# Side-chain preferences of a nanobody against a DUF493 protein

The surface covered by this nanobody has three parts: a helical face bearing aromatic and aliphatic side chains, a largely hydrophobic C-terminal tail, and neighbouring strands that carry positive charges. It belongs to a DUF493 domain-containing protein from Flavobacteriia. All structures and effects described here come from a structure prediction model, and no binding was measured.

Target sequence: MSEENKNQEQKTEEFYIKLKEELNKVEEFPKDFTYKFILPTDNQKIAELKKVFDGARAQFQNRESKNGKYTSITAVIYALDADQVIHYYKKAGEIEGIIML

Starting nanobody: EVQLVESGGGLVQPGGSLTLSCAASGFTEIAAYMAWYRQAPGKKRELVAGININGVTNYADSVKGRFTISRDNAKNSVYLQMNSLRAEDTAVYYCAAFIIDEEIDDYILYWGQGTLVTVSS

Backbone model:
């Protein structure tokens, strides 16, 4: 593995460690945690996003943009800890074109 | 009034590296999400990488492991480190910023003017 690839993997690991620390500083788990996503309006992508949260008993609210080209999705889960919050960010982030607010 | 200005584009050989920067002005809030998009001739503009206010990132499959996005929240600046560049990375790269308007439960999307990246031997 090249030196650049090793550095990038190390930076990624360090980022998630730091994110966990920051979440634990500002959040008191367990608690309701709110995600906001934006996707191109596409029923398959919206369903794919909702399927990410199948195990979390998520509550969803969808809103189409004024021109109908994008859909915002609000997902609320009862998050047990920062690891759970990060888990769903990682899974949602695999969806092509997703905007994670 | 609000402006995003990209810099750092240019001509580079395959395997080379570039760093793109996006300078923001006129913003009164920290952007909820900042991103780089790219558009090659005859193709649709595609999301390359994005980063939210908390630093959570997402990447297009085609750039994972090669590109790294980062941001400076205080400046509303966003950066894209591009390594191991390939001919297919040739495109105009656009900075984007998403500001949430909570009063109407919607967002405002701002675009930069674009910076050209050409990967050619």
């Amino acid at each position: 593995m090249s030196e650049e690839n090793k550095n990038q993997e190390q930076k990624t690991e360090e980022f998630y460690i730091k994110l966990k620390e920051e979440l634990n500083k500002v959040e008191e788990f367990p608690k309701d945690f709110t995600y906001k996503f934006i996707l191109p309006t596409d029923n398959q992508k919206i369903a794919e996003l909702k399927k990410v949260f199948d195990g979390a008993r998520a509550q969803f609210q969808n809103r189409e943009s004024k021109n109908g080209k994008y859909t915002s999705i609000t997902a609320v889960i009862y998050a047990l800890d920062a690891d759970q919050v990060i888990h769903y960010y990682k899974k949602a982030g695999e969806i092509e074109g997703i905007i994670m607010l | 009034e609000v402006q995003l200005v990209e810099s750092g584009g240019g001509l580079v050989q395959p395997g080379g590296s570039l760093t793109l920067s996006c300078a923001a002005s006129g913003f009164t809030e920290i952007a909820a999400y900042m991103a780089w998009y790219r558009q090659a001739p005859g193709k649709k503009r595609e999301l390359v990488a994005g980063i939210n206010i908390n630093g959570v990132t997402n990447y297009a499959d085609s750039v994972k492991g090669r590109f790294t996005i980062s941001r400076d929240n205080a400046k509303n600046s966003v950066y894209l480190q591009m390594n191991s560049l390939r001919a297919e990375d040739t495109a105009v790269y656009y900075c984007a910023a998403f500001i949430i308007d909570e009063e109407i439960d919607d967002y405002i999307l701002y675009w930069g003017q674009g910076t050209l990246v050409t990967v050619s031997s």

Residues are numbered sequentially along each chain, without an antibody numbering scheme. Every mutation is in the nanobody, and each mutant is made from the running best and compared with it.

## 1. D106E

D106E, in CDR3, is a predicted loss. The aspartate only grazes target K66, and with glutamate the complex cannot be modelled with confidence. The charge is unchanged, and so marginal a contact does not explain the result. The starting design remains the running best.

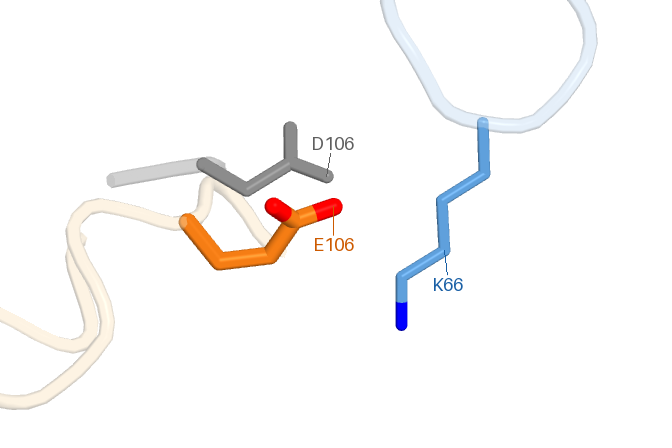
D106E near target K66, with the old side chain in gray, the new one in orange and the target's residues in blue. In every panel, a dashed line is a polar contact in that particular model; only those that persist from model to model count as bonds in the text.

## 2. V56I

V56I, in CDR2, gives a better predicted binder and becomes the running best. Valine rests against F15 and Y89 on the target's helices; isoleucine keeps both and also reaches L19. Its extra carbon probably fills this hydrophobic patch more completely. Elsewhere, binder D105 gains a backbone hydrogen bond to target R63.

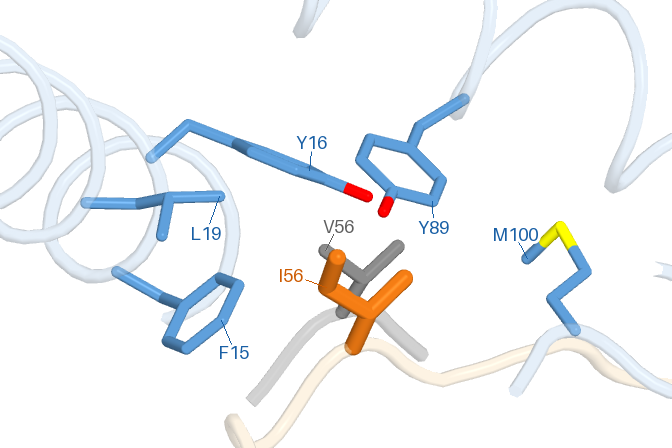
V56I among target F15, Y16, L19, Y89 and M100.

## 3. Y33R

In CDR1, Y33R brings a large predicted loss and is discarded. Tyrosine lies along I99, M100 and L101 of the target's tail and hydrogen bonds to the backbone of target I98. The arginine mutant has no reliable placement, but a long, charged side chain plausibly suits these nonpolar neighbours badly.

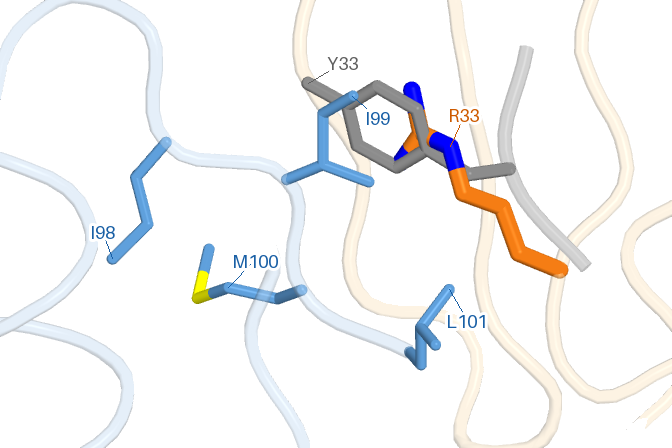
Y33R beside target I98, I99, M100 and L101.

## 4. N54F

N54F, in CDR2, produces a large predicted gain and is carried forward. Whereas asparagine scarcely reaches target F15, phenylalanine meets L19, L23 and Y89, suggesting that the ring buries more of the hydrophobic helical face. Contacts with the tail also shift: binder A32 and F98 now touch target L101, while binder N52 loses that contact and its hydrogen bond to the target M100 backbone.

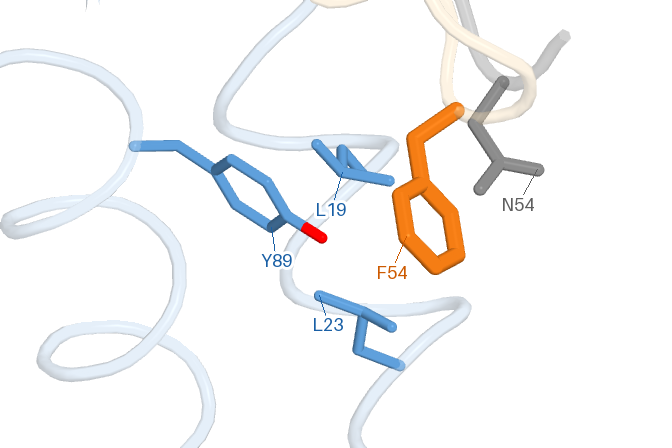
N54F with target L19, L23 and Y89.

## 5. A32I

The CDR1 mutant A32I is a much poorer predicted binder, so alanine stays. Both side chains contact target L101, but their surroundings differ. Binder Y33 loses its hydrogen bond to the target I98 backbone, and binder F54 and F98 lose target Y89 and L101, respectively. Binder N52 regains its bond to the target M100 backbone. The bulky, branched isoleucine may displace its neighbours.

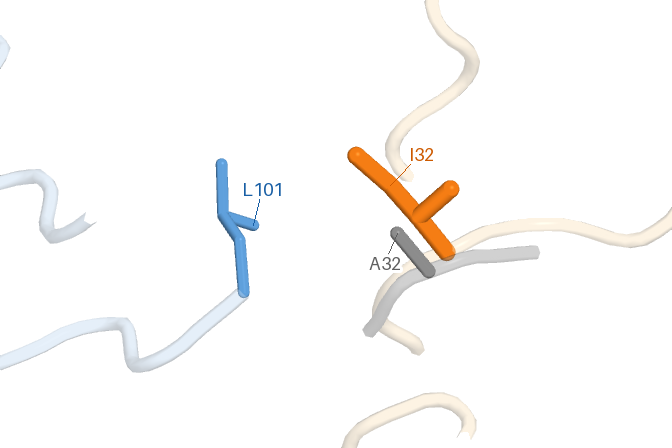
A32I next to target L101.

## 6. I56T

A large predicted loss follows from I56T, and isoleucine is retained. In the running best it sits against target Y16, L19 and Y89, whereas the threonine mutant yields no dependable binding geometry. Threonine is close to valine in shape, so its hydroxyl, poorly suited to a nonpolar patch, probably compounds the cost of a shorter side chain.

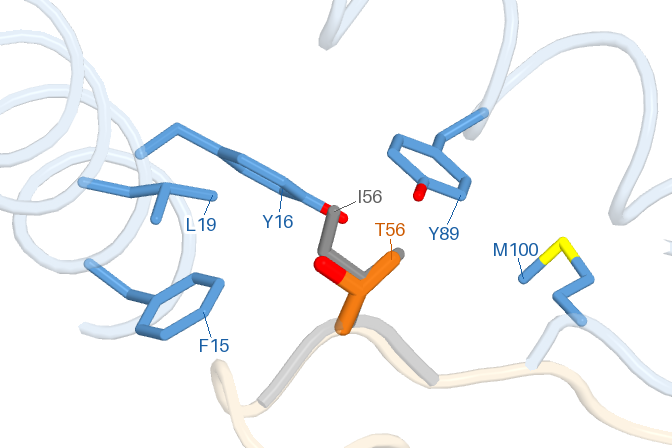
I56T, overlaid on the earlier design's pose, with target F15, Y16, L19, Y89 and M100.

## 7. Y33S

Y33S is a predicted gain and joins the running best. Tyrosine contacts target I99 and M100 and bonds to the I98 backbone; serine instead bonds to the M100 backbone and touches L101. Binder framework residue L47 also gains contact with target I99. A small polar residue may let the tail settle closer while still satisfying its backbone, which the long arginine presumably cannot do.

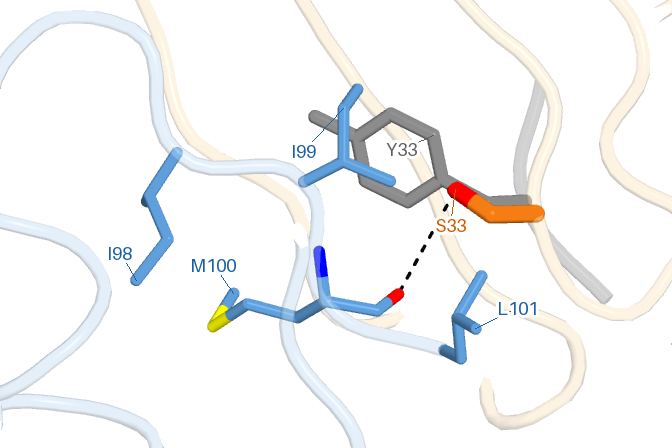
Y33S alongside target I98, I99, M100 and L101.

## 8. Y107L

Y107L, in CDR3, makes a poorer predicted binder and is not kept. Leucine, like tyrosine, contacts I38 on a target strand, but binder F98 loses its own contact with I38, while binder N52 gains one with target L101. The aromatic ring may help organise CDR3 against the strand.

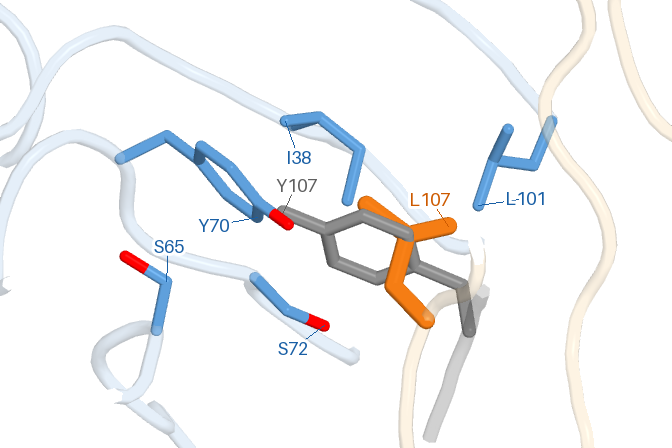
Y107L with target I38, S65, Y70, S72 and L101.

## 9. I104W

I104W, also in CDR3, leaves predicted binding about the same, and the running best stands. Either residue makes a backbone hydrogen bond to target R63, an interaction that needs no particular side chain. Binder D105 loses its backbone bond to R63 and binder D106 its salt bridge there, without evident net cost.

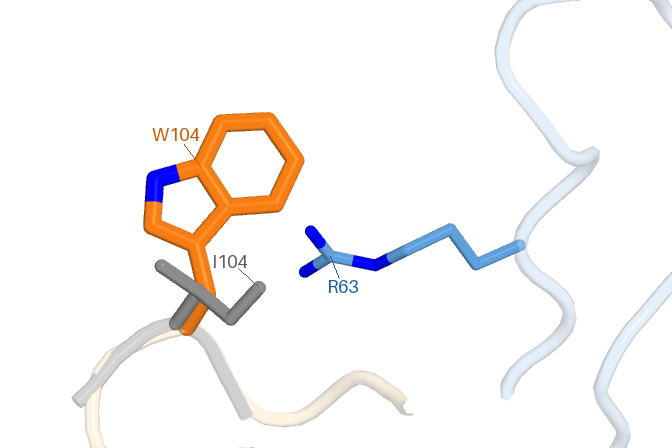
I104W near target R63.

## 10. N58S

Shortening a CDR2 side chain with N58S results in a predicted loss, so asparagine remains. Serine preserves the contact with target G93 and the hydrogen bond to the I98 backbone, but no longer reaches M100. Binder D61 gains a contact with target E96. Asparagine thus seems to contribute packing as well as a hydrogen bond.

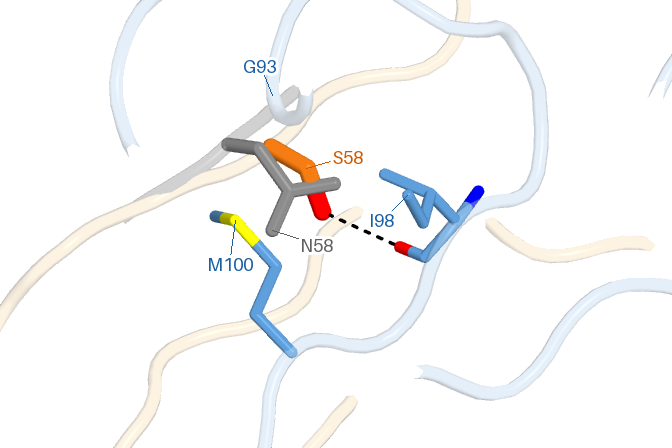
N58S beside target G93, I98 and M100.

## 11. I104E

With I104E, predicted binding is essentially unchanged, and the mutation is not adopted. The backbone hydrogen bond to target R63 persists. Although glutamate could in principle pair with that arginine, it forms no salt bridge in the model.

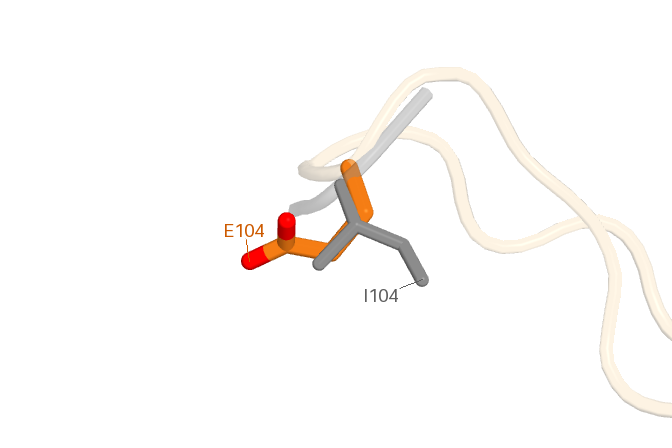
I104E, with no target residue close enough to be drawn.

## 12. A32D

A32D is neutral in the prediction, leaving the running best as it is. Alanine rests on target L101, whereas aspartate only brushes it, and binder I100 gains a contact with target K36. Since a charge is tolerated here, the cost of isoleucine more likely reflects its bulk and branching close to the backbone.

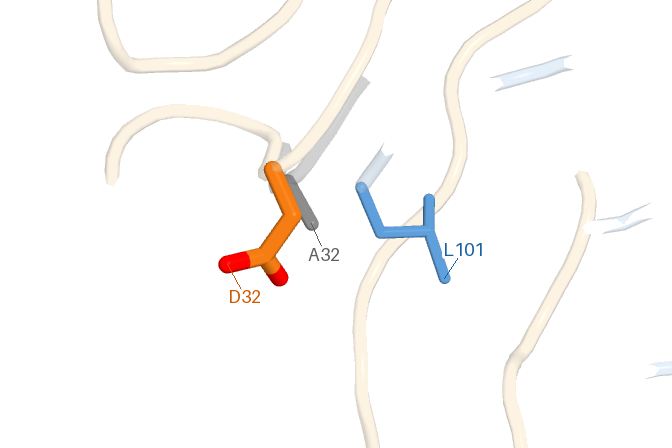
A32D next to target L101.

## 13. I104D

I104D makes no appreciable difference to predicted binding, and isoleucine stays. Aspartate maintains the backbone hydrogen bond to target R63. Aliphatic, aromatic and acidic residues all fare alike here, which suggests that the side chain contributes little to the interface.

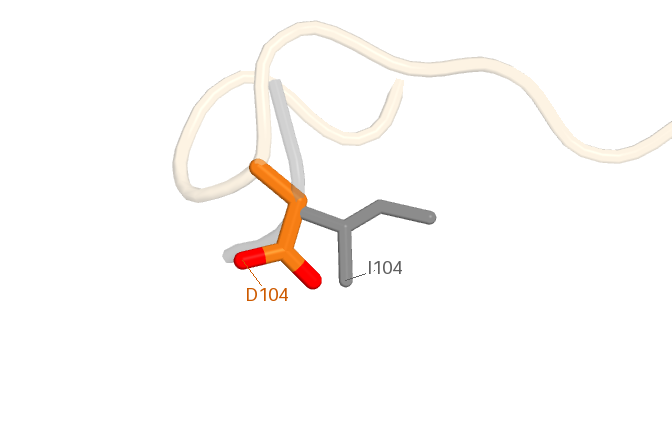
I104D, with no target residue near enough to appear.

## 14. I56F

The I56F mutant is a poorer predicted binder and is set aside. Isoleucine contacts target F15, Y16, L19, Y89 and M100; phenylalanine reaches I86 but gives up F15 and M100. Binder N58 also shifts its packing from target M100 to I98, and binder D61 meets target E96. The ring appears too large to fit between helices and tail as isoleucine does.

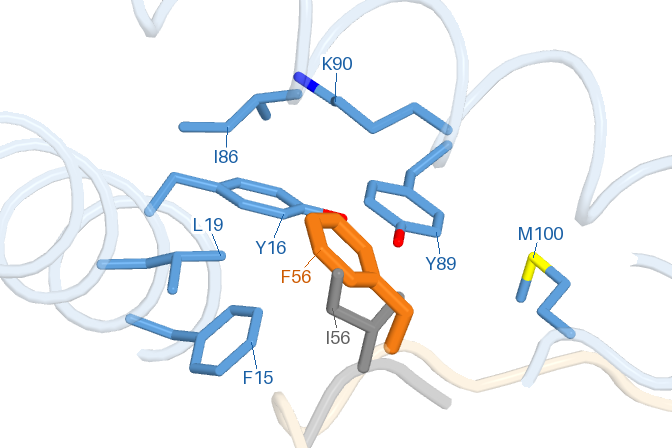
I56F among target F15, Y16, L19, I86, Y89, K90 and M100.

## 15. G55I

G55I, in CDR2, leads to a predicted loss, and glycine is kept. Isoleucine lies against target F15, which glycine hardly touches, so the contacts alone do not account for the outcome. The loop may need a backbone conformation that glycine adopts more easily.

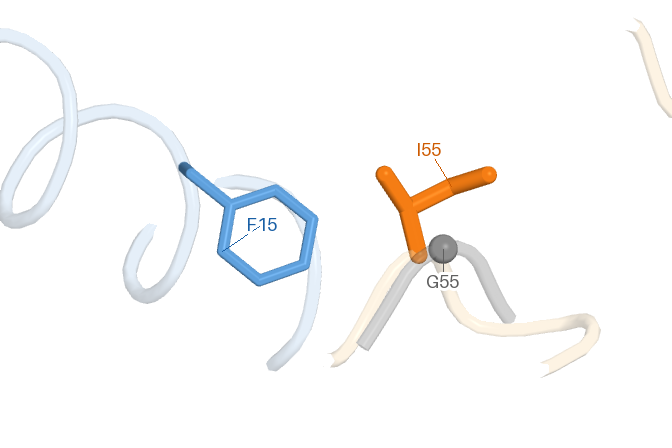
G55I beside target F15.

## 16. N52S

N52S yields a poorer predicted binder and is not carried forward. This CDR2 asparagine has only glancing contacts with target Y89, M100 and L101, and serine retains just the one with M100. Binder F54 also loses target Y89, so the asparagine may act indirectly by supporting the loop.

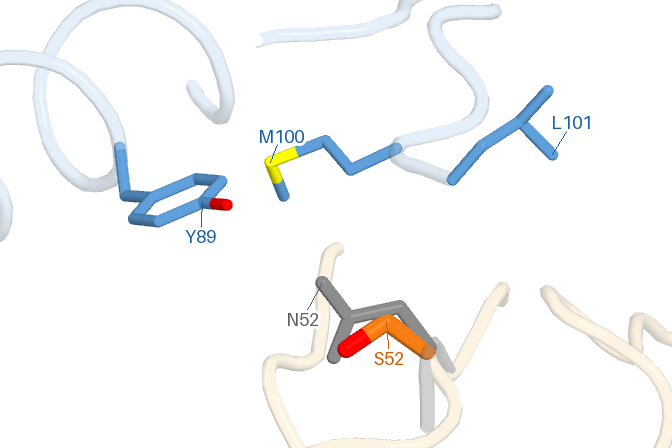
N52S with target Y89, M100 and L101.

## 17. T57Y

T57Y, in CDR2, is a predicted loss, and threonine remains. Threonine merely skims target M100, while tyrosine hydrogen bonds to target T12 and lies against T12 and F15. Binder N52 gains target L101, but binder F54 loses target Y89. The new contacts may come at the expense of the loop's existing fit.

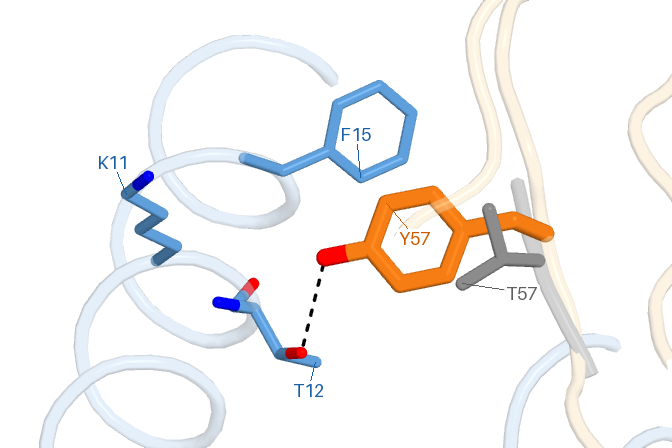
T57Y near target K11, T12 and F15.

## The resulting design

The overall best design carries V56I, N54F and Y33S, and is a much better predicted binder than the starting nanobody.

Final sequence: EVQLVESGGGLVQPGGSLTLSCAASGFTEIAASMAWYRQAPGKKRELVAGINIFGITNYADSVKGRFTISRDNAKNSVYLQMNSLRAEDTAVYYCAAFIIDEEIDDYILYWGQGTLVTVSS

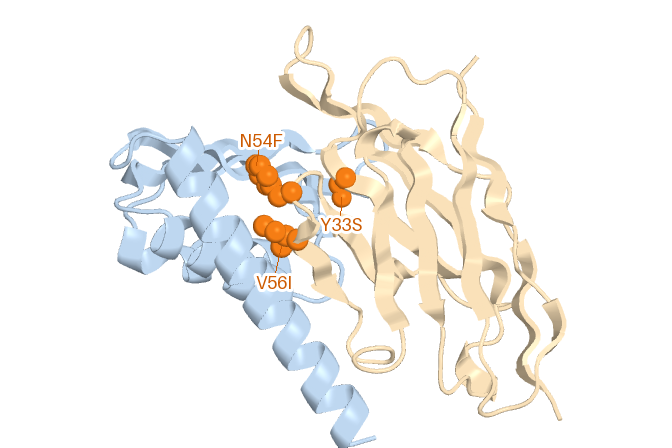
The whole final complex, with the target in pale blue, the binder in pale orange and the side chains that differ from the start as orange spheres.

## What the target wants from a binder

On the target's helices, the predictions favor hydrophobic CDR2 side chains of suitable size: phenylalanine at 54, against target L19 and Y89, and isoleucine at 56, where valine, threonine and phenylalanine all fare worse. The surrounding binder residues N52, G55 and T57 are preferred to the replacements tried, even those that add contacts.

Along the tail, they favor compact polar residues that bond to the target backbone, namely serine at 33 and asparagine at 58, with binder A32, L47, F98 and I100 providing nonpolar packing. Arginine at 33 and isoleucine at 32 carry large predicted costs, and serine appears too short at 58.

On the strands, the favored design places binder F98 and Y107 against target I38, and pairs binder D105 and D106 with target K36 and R63, respectively. Binder position 104 interacts through its backbone and accepts every side chain tried, whereas the predictions argue against glutamate at 106 and leucine at 107.